# Designing a minibinder for ribosomal protein bS20

The target is the small ribosomal subunit protein bS20 from Chlamydiota: MAEDTAPKAAKKKAVVKVKKPSALKRNLQSEKKRLRNRSYRASVLTSIRAFESSLNQKEAPEAIKTKLNTIYSLMDKGVKKGVYKPQKAARTKARLTARTSK

The starting design is an 83-residue minibinder: GPSPEELVRRFKARLRSMDSVEEQNRALDEEVQRMEDEIFDIADEAGPAAPPEVRRQLDFALDYLFEMIRLIAELDAERRAAQ

Modelled complex:
Amino acid sequence: MAEDTAPKAAKKKAVVKVKKPSALKRNLQSEKKRLRNRSYRASVLTSIRAFESSLNQKEAPEAIKTKLNTIYSLMDKGVKKGVYKPQKAARTKARLTARTSK
Amino acid sequence: GPSPEELVRRFKARLRSMDSVEEQNRALDEEVQRMEDEIFDIADEAGPAAPPEVRRQLDFALDYLFEMIRLIAELDAERRAAQ
């Protein structure tokens, strides 16, 4: 607790100037991955909302099947991209398929 | 009860009390994943002929999750602007 006052400005100048390039590069890569995964998750959720709306409005079976197929494709690609774990993708597909009633 | 927007505002306030960006990002990821799982649990319980109350709960959860995703984008923009 010795450094509660103004000397911090001089130290700050020296510390701020020296950053390792590899640490900065890792931070930028992590930010890009978060943004990509966020966008992908949003597209999946949009498709799920459209599917649920299609069920609620009792749209034609062909239209519901098309929306379900889109979600299947997105879940499979999401696993390949590392957005979803395989178990999560499998559960999601099974749960949505059960919603179509047999 | 509070709206999805109110819930996200409360969550953002909690993030501001955290010491590091890494801790904040972990909390965001965990909350998004928790809500994704909850959405599917609600849908699973509803079956194909969901009552209106269950449909409203599902829509509420989806709205909350979209607001959380918007929060992530806002925080990323704020951090970029602070560089």
């Amino acid at each position: 607790m010795a450094e509660d006052t103004a000397p911090k400005a001089a130290k700050k100048k020296a510390v701020v100037k020296v950053k390792k390039p590899s640490a900065l590069k890792r931070n930028l890569q992590s930010e890009k991955k978060r943004l990509r995964n966020r966008s992908y998750r949003a597209s999946v959720l949009t498709s799920i909302r459209a599917f649920e709306s299609s069920l609620n409005q009792k749209e034609a079976p062909e239209a519901i099947k098309t929306k379900l197929n889109t979600i299947y494709s997105l879940m499979d690609k999401g696993v390949k991209k590392g957005v979803y774990k395989p178990q999560k993708a499998a559960r999601t597909k099974a749960r949505l398929t059960a919603r179509t009633s047999k | 009860g509070p709206s999805p927007e109110e819930l996200v505002r409360r969550f953002k306030a909690r993030l501001r009390s955290m010491d590091s960006v890494e801790e904040q990002n972990r909390a965001l990821d965990e909350e998004v994943q928790r809500m994704e799982d909850e959405i599917f649990d609600i849908a699973d319980e509803a079956g194909p002929a969901a009552p209106p109350e269950v449909r409203r709960q599902l829509d509420f959860a989806l709205d909350y999750l979209f607001e959380m995703i918007r929060l992530i984008a806002e925080l990323d923009a704020e951090r970029r602007a602070a560089q």

The site lies mainly on the target's helices, around residues 34–56 and 88–102, where arginines and lysines mix with hydrophobic side chains. All structures and changes in binding described here come from computation, and none has been checked by experiment. Each trial edits the parent, meaning the best design so far.

## E36K/F66Y

What happens if binder helix 2 trades an acid for a base while helix 3 gains a hydroxyl? The starting design cannot be placed reliably on the target, so E36 and F66 have no known partners.

The variant scores below the parent. Its placement is also uncertain, so contacts offer no explanation.

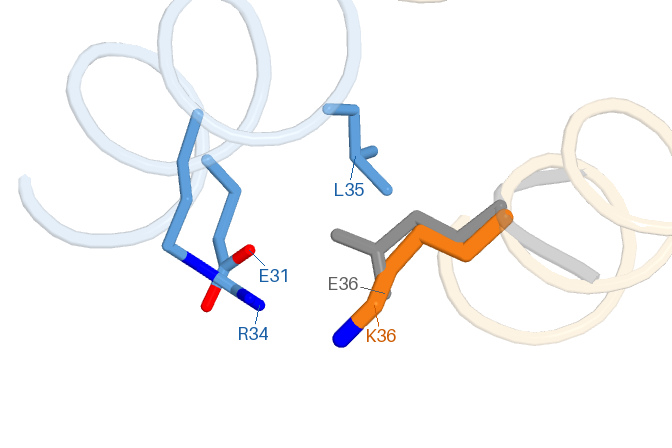
E36K near target E31, R34 and L35, with the old side chain gray, the new one orange and target residues blue. Only one of the repeated predictions is pictured each time, with dashes for its possible hydrogen bonds; the discussion ignores those that don't recur across predictions.

## E36Y/A46W

Do large aromatics suit binder position 36 and loop position 46, whose partners are unknown?

This pair makes a poorer predicted binder, again without a trustworthy pose to interpret.

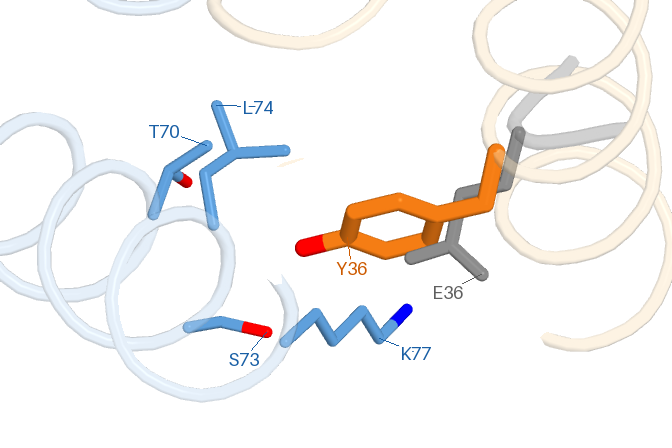
E36Y near target T70, S73, L74 and K77.

## G47D/F66H

How about polar replacements for the binder's loop glycine and helix 3 phenylalanine, neither with established contacts?

The modelled interaction gets weaker. The pose remains unresolved, and the two effects cannot be separated.

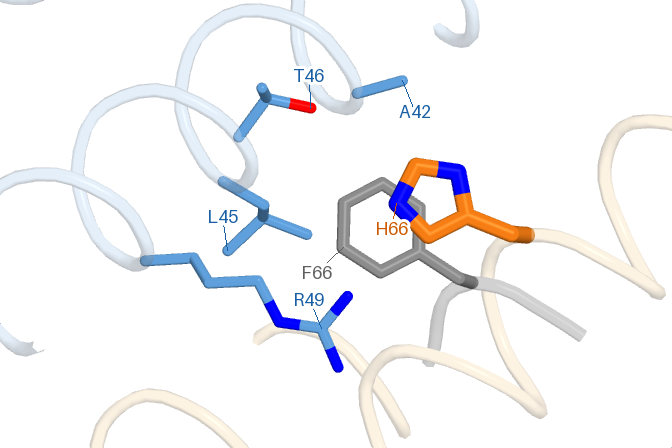
F66H near target A42, L45, T46 and R49.

## E36A

What does simply trimming binder E36, still without a known partner, do?

The design is predicted to bind more weakly. With no dependable pose, the cause is unclear.

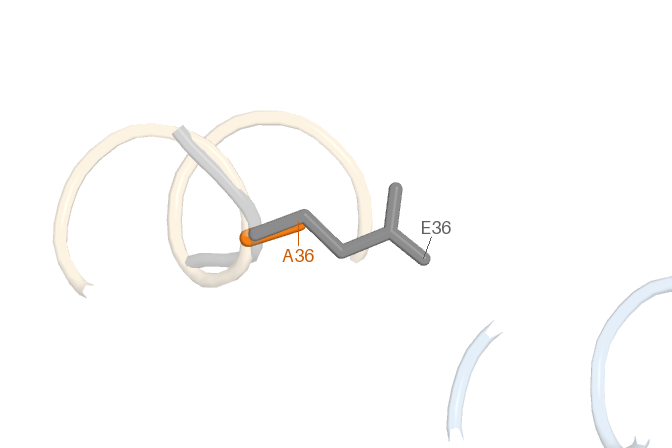
E36A, with no target residue close enough to draw.

## L62F/I69F

What if two aliphatic residues on binder helix 3, with no defined contacts, become phenylalanines?

The modelled interaction gets much stronger, and a confident pose appears. F62 lies against target I48 and R49, while F69 meets R38, R41, A42 and L45. Two turns apart, the rings share a helix face and probably cover both hydrophobic residues and arginine stems. Both edits are carried forward.

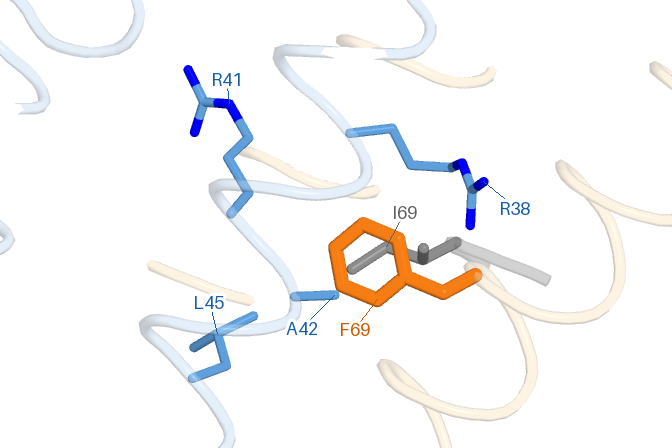
I69F among target R38, R41, A42 and L45.

## A43G/F62L

Binder A43, on helix 2, grazes target E52 and R99, and F62 contacts I48 and R49. How do smaller residues fare?

They score far below the parent. G43 makes no lasting contact, and L62 keeps R49 but loses I48. Reduced hydrophobic coverage may be responsible, though glycine can also destabilize a helix.

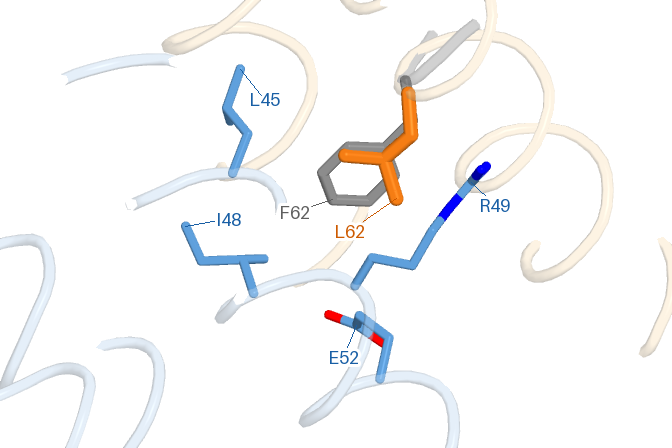
F62L beside target L45, I48, R49 and E52.

## A43W/D59Y

Binder A43 brushes target E52 and R99, while D59, on helix 3, forms a salt bridge with R49. What do aromatics do here?

Predicted binding becomes much weaker. W43 reaches target I48, E52, L96 and R99 and hydrogen-bonds to E52, but Y59 only leans on R49. Binder F40 loses target I48 and L96, and binder D41 loses its bridge to R95. Tryptophan may crowd out existing contacts, compounding the lost charge at 59.

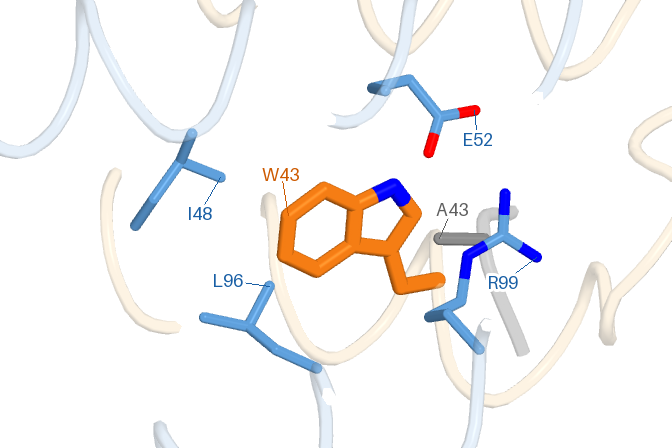
A43W among target I48, E52, L96 and R99.

## D59V/D63P

Binder D59 and D63 both form salt bridges with target R49. What follows from making both nonpolar?

The result is a far poorer predicted binder that can no longer be placed confidently. Both charges are gone, and proline probably distorts helix 3 as well.

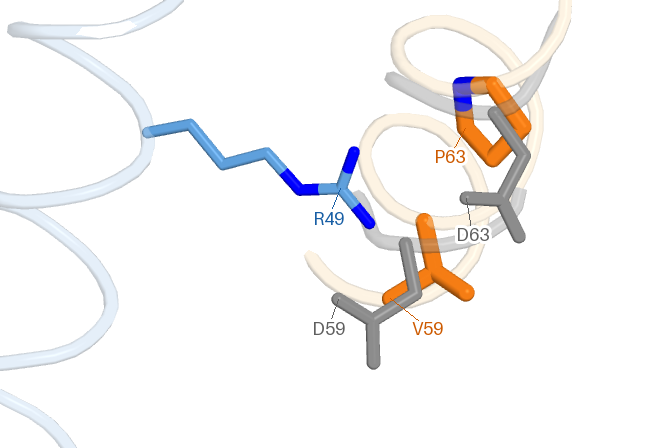
D59V and D63P near target R49.

## D59L

Can leucine, a good helix former, replace binder D59 opposite target R49?

This single edit scores far below the parent. L59 finds no consistent partner, suggesting that the salt bridge matters greatly and contributed to both previous outcomes.

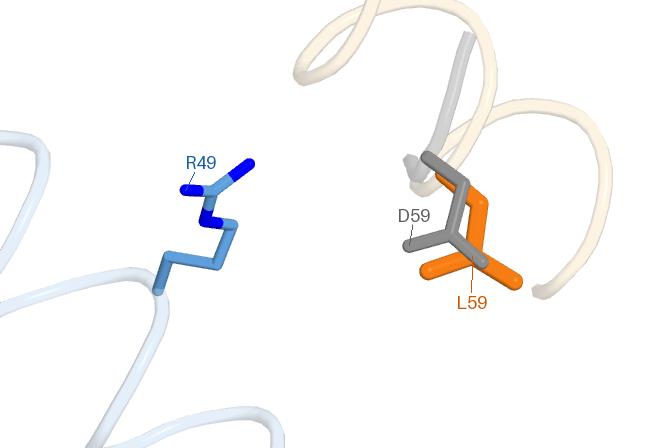
D59L near target R49.

## Q33D

Binder Q33, on helix 2, has no persistent contact with the target. What does a negative charge do there?

The design is predicted to bind more tightly. D33 forms a salt bridge with target R41, apparently outweighing the loss of one between binder D37 and target K88. Q33D joins the parent.

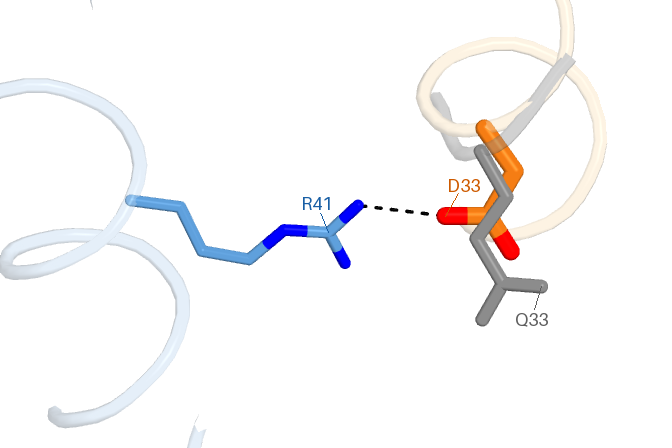
Q33D beside target R41.

## E78A

Binder E78, on helix 3, also lacks a regular partner. Does its charge matter?

The modelled interaction is essentially unchanged, and the parent stays. A78 is equally uninvolved, suggesting that this position lies outside the interface.

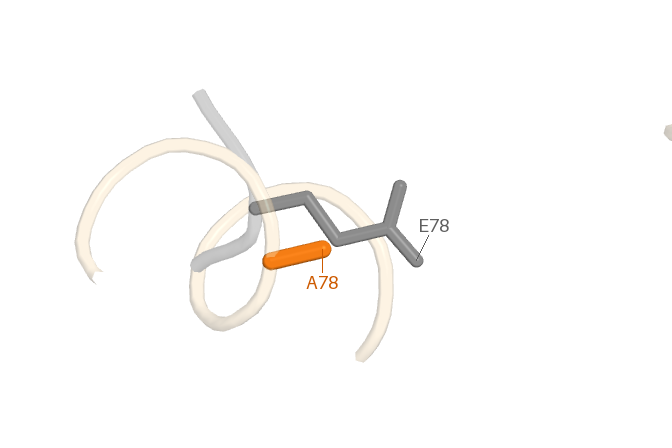
E78A, with no target residue near enough to show.

## R55A/F62Q

On binder helix 3, R55 rests against target N56, and F62 against I48 and R49. How do alanine and glutamine compare?

The variant is predicted to bind much more weakly, and its pose shifts. A55 loses contact. Q62 touches target L45 and R49 and hydrogen-bonds to E52, but leaves I48, while binder F40 loses its packing with R95 and L96. As with leucine, losing the ring at 62 is a plausible cause, though neither trial isolates it.

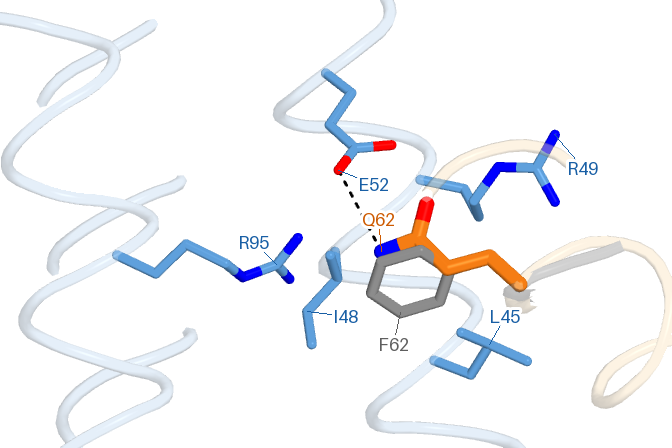
F62Q near target L45, I48, R49, E52 and R95.

## E36F/A46Q

Binder E36 now forms salt bridges with target R41 and K88 and touches L45, while loop residue A46 just reaches R99. What do phenylalanine and glutamine change?

The modelled interaction gets stronger, and both edits are kept. F36 settles against target I48, K88 and T92, and Q46 lies along R99 with a backbone hydrogen bond. Binder D37 regains K88, and binder P48 and F62 add target T100 and L45, respectively.

Neighboring acids may now satisfy the charges, freeing position 36 for packing, but either edit could drive the gain. The earlier tyrosine here had a different companion edit and an unplaced parent, so it compares poorly.

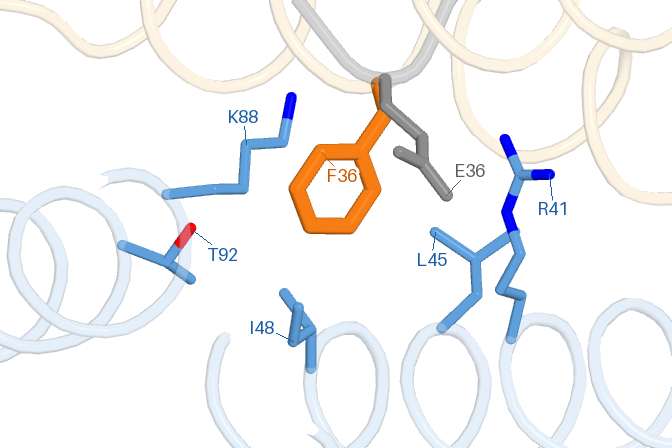
E36F among target R41, L45, I48, K88 and T92.

## R55L/D76I

Binder R55 touches target N56, and D76, late in helix 3, contacts L35 and bridges to R38. What if both become hydrophobic?

The variant scores about level with the parent and is not kept. Binder L55 still meets target N56, while I76 contacts E31 and L35 without the salt bridge. With other contacts also rearranging, gains and losses may cancel.

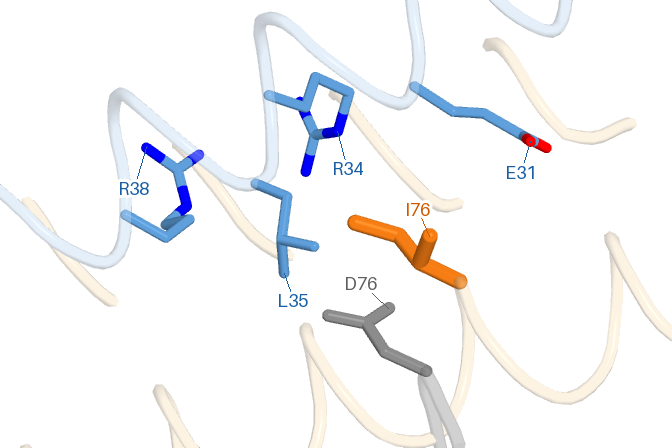
D76I near target E31, R34, L35 and R38.

## N25W/P48M

Binder N25, on helix 2, touches target R34 and makes a backbone hydrogen bond with R38; loop residue P48 meets T100 and K102. Is there room for larger residues?

Predicted binding weakens sharply, and the pose becomes unreliable. Tryptophan might crowd one end of the interface, or losing proline might loosen the other, but no contacts are available to decide.

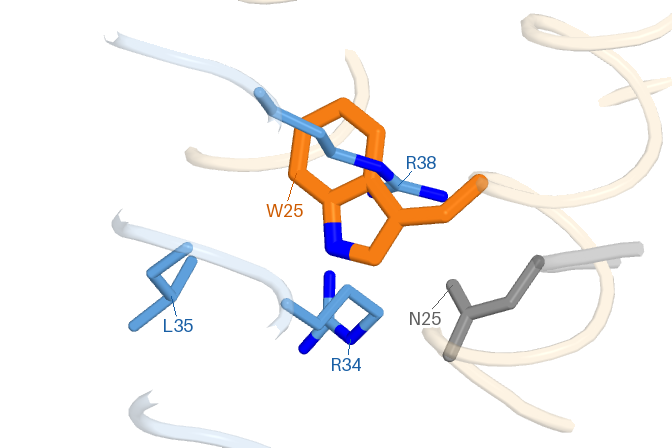
N25W near target R34, L35 and R38, with the variant laid onto the earlier pose.

## F36W/E45N

Binder F36 contacts target I48, K88 and T92, while loop residue E45 has no stable partner. What do a bigger ring and a neutral amide bring?

Predicted binding stays about the same, so the parent remains. W36 additionally reaches target V44, L45 and Y84, and N45 stays unengaged. Binder Q46 and P48 lose packing with target R99 and T100, perhaps offsetting the wider coverage.

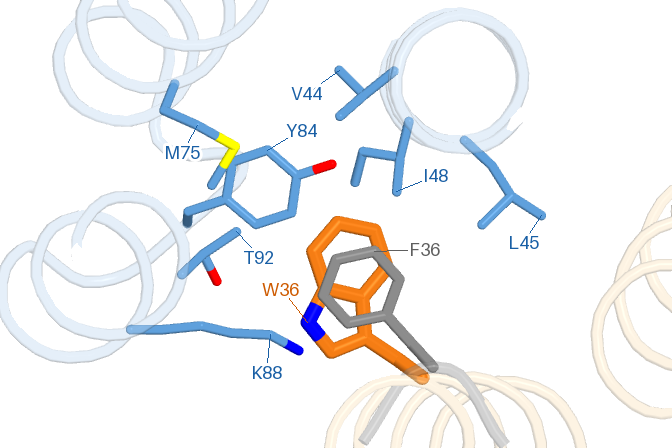
F36W among target V44, L45, I48, M75, Y84, K88 and T92.

## N25T/L58Y

Binder N25 engages target R34 and R38, and L58, on helix 3, touches E52. How do threonine and tyrosine serve?

This is a poorer predicted binder. T25 keeps R34 but loses the hydrogen bond to R38. Y58 still meets E52, but binder F62 no longer does, and loop packing with target R99 and T100 slips. These losses may add up, though neither edit is isolated.

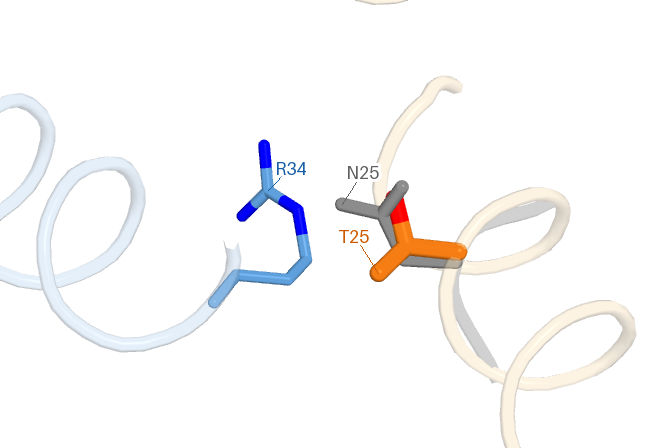
N25T beside target R34.

## The final design

The best design carries Q33D/E36F/A46Q/L62F/I69F: GPSPEELVRRFKARLRSMDSVEEQNRALDEEVDRMFDEIFDIADEQGPAAPPEVRRQLDFAFDYLFEMFRLIAELDAERRAAQ

It scores far above the start and has a confidently predicted interface.

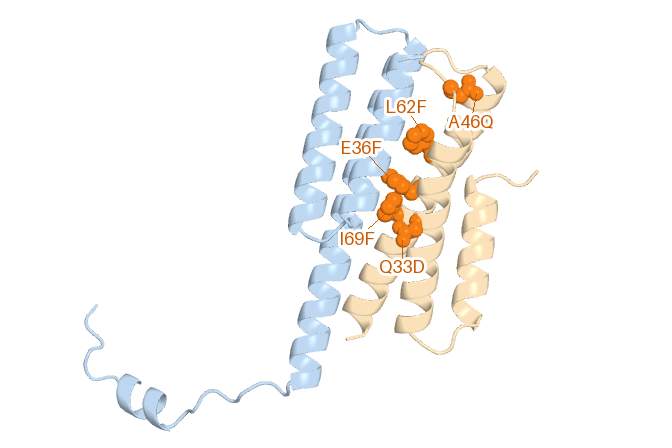
The final complex, with the target pale blue, the binder pale orange and side chains that differ from the start as orange spheres.

## What this target wants

The predictions favor an aromatic core bordered by acids. Binder phenylalanines at 36, 40, 62, 66 and 69 cover target L45, I48, T92, L96 and nearby basic side chains. Binder aspartates meet the positive charges: D59 and D63 at target R49, D29 and D33 at R41, D37 at K88, and D41 and D44 at R95. Single edits give the clearest support for D59 and D33.

At the edges, the models favor keeping binder N25 near target R34 and R38, alanine at 43, and Q46 and P48 along the target's tail. Binder positions 45, 55, 76 and 78 appear more tolerant.

The predictions argue against removing the charge at binder 59 and, less directly, against replacing the ring at 62, putting proline within helix 3, or adding tryptophan at 25 or 43. Extra contact counts for little in these models when it displaces interactions already in place.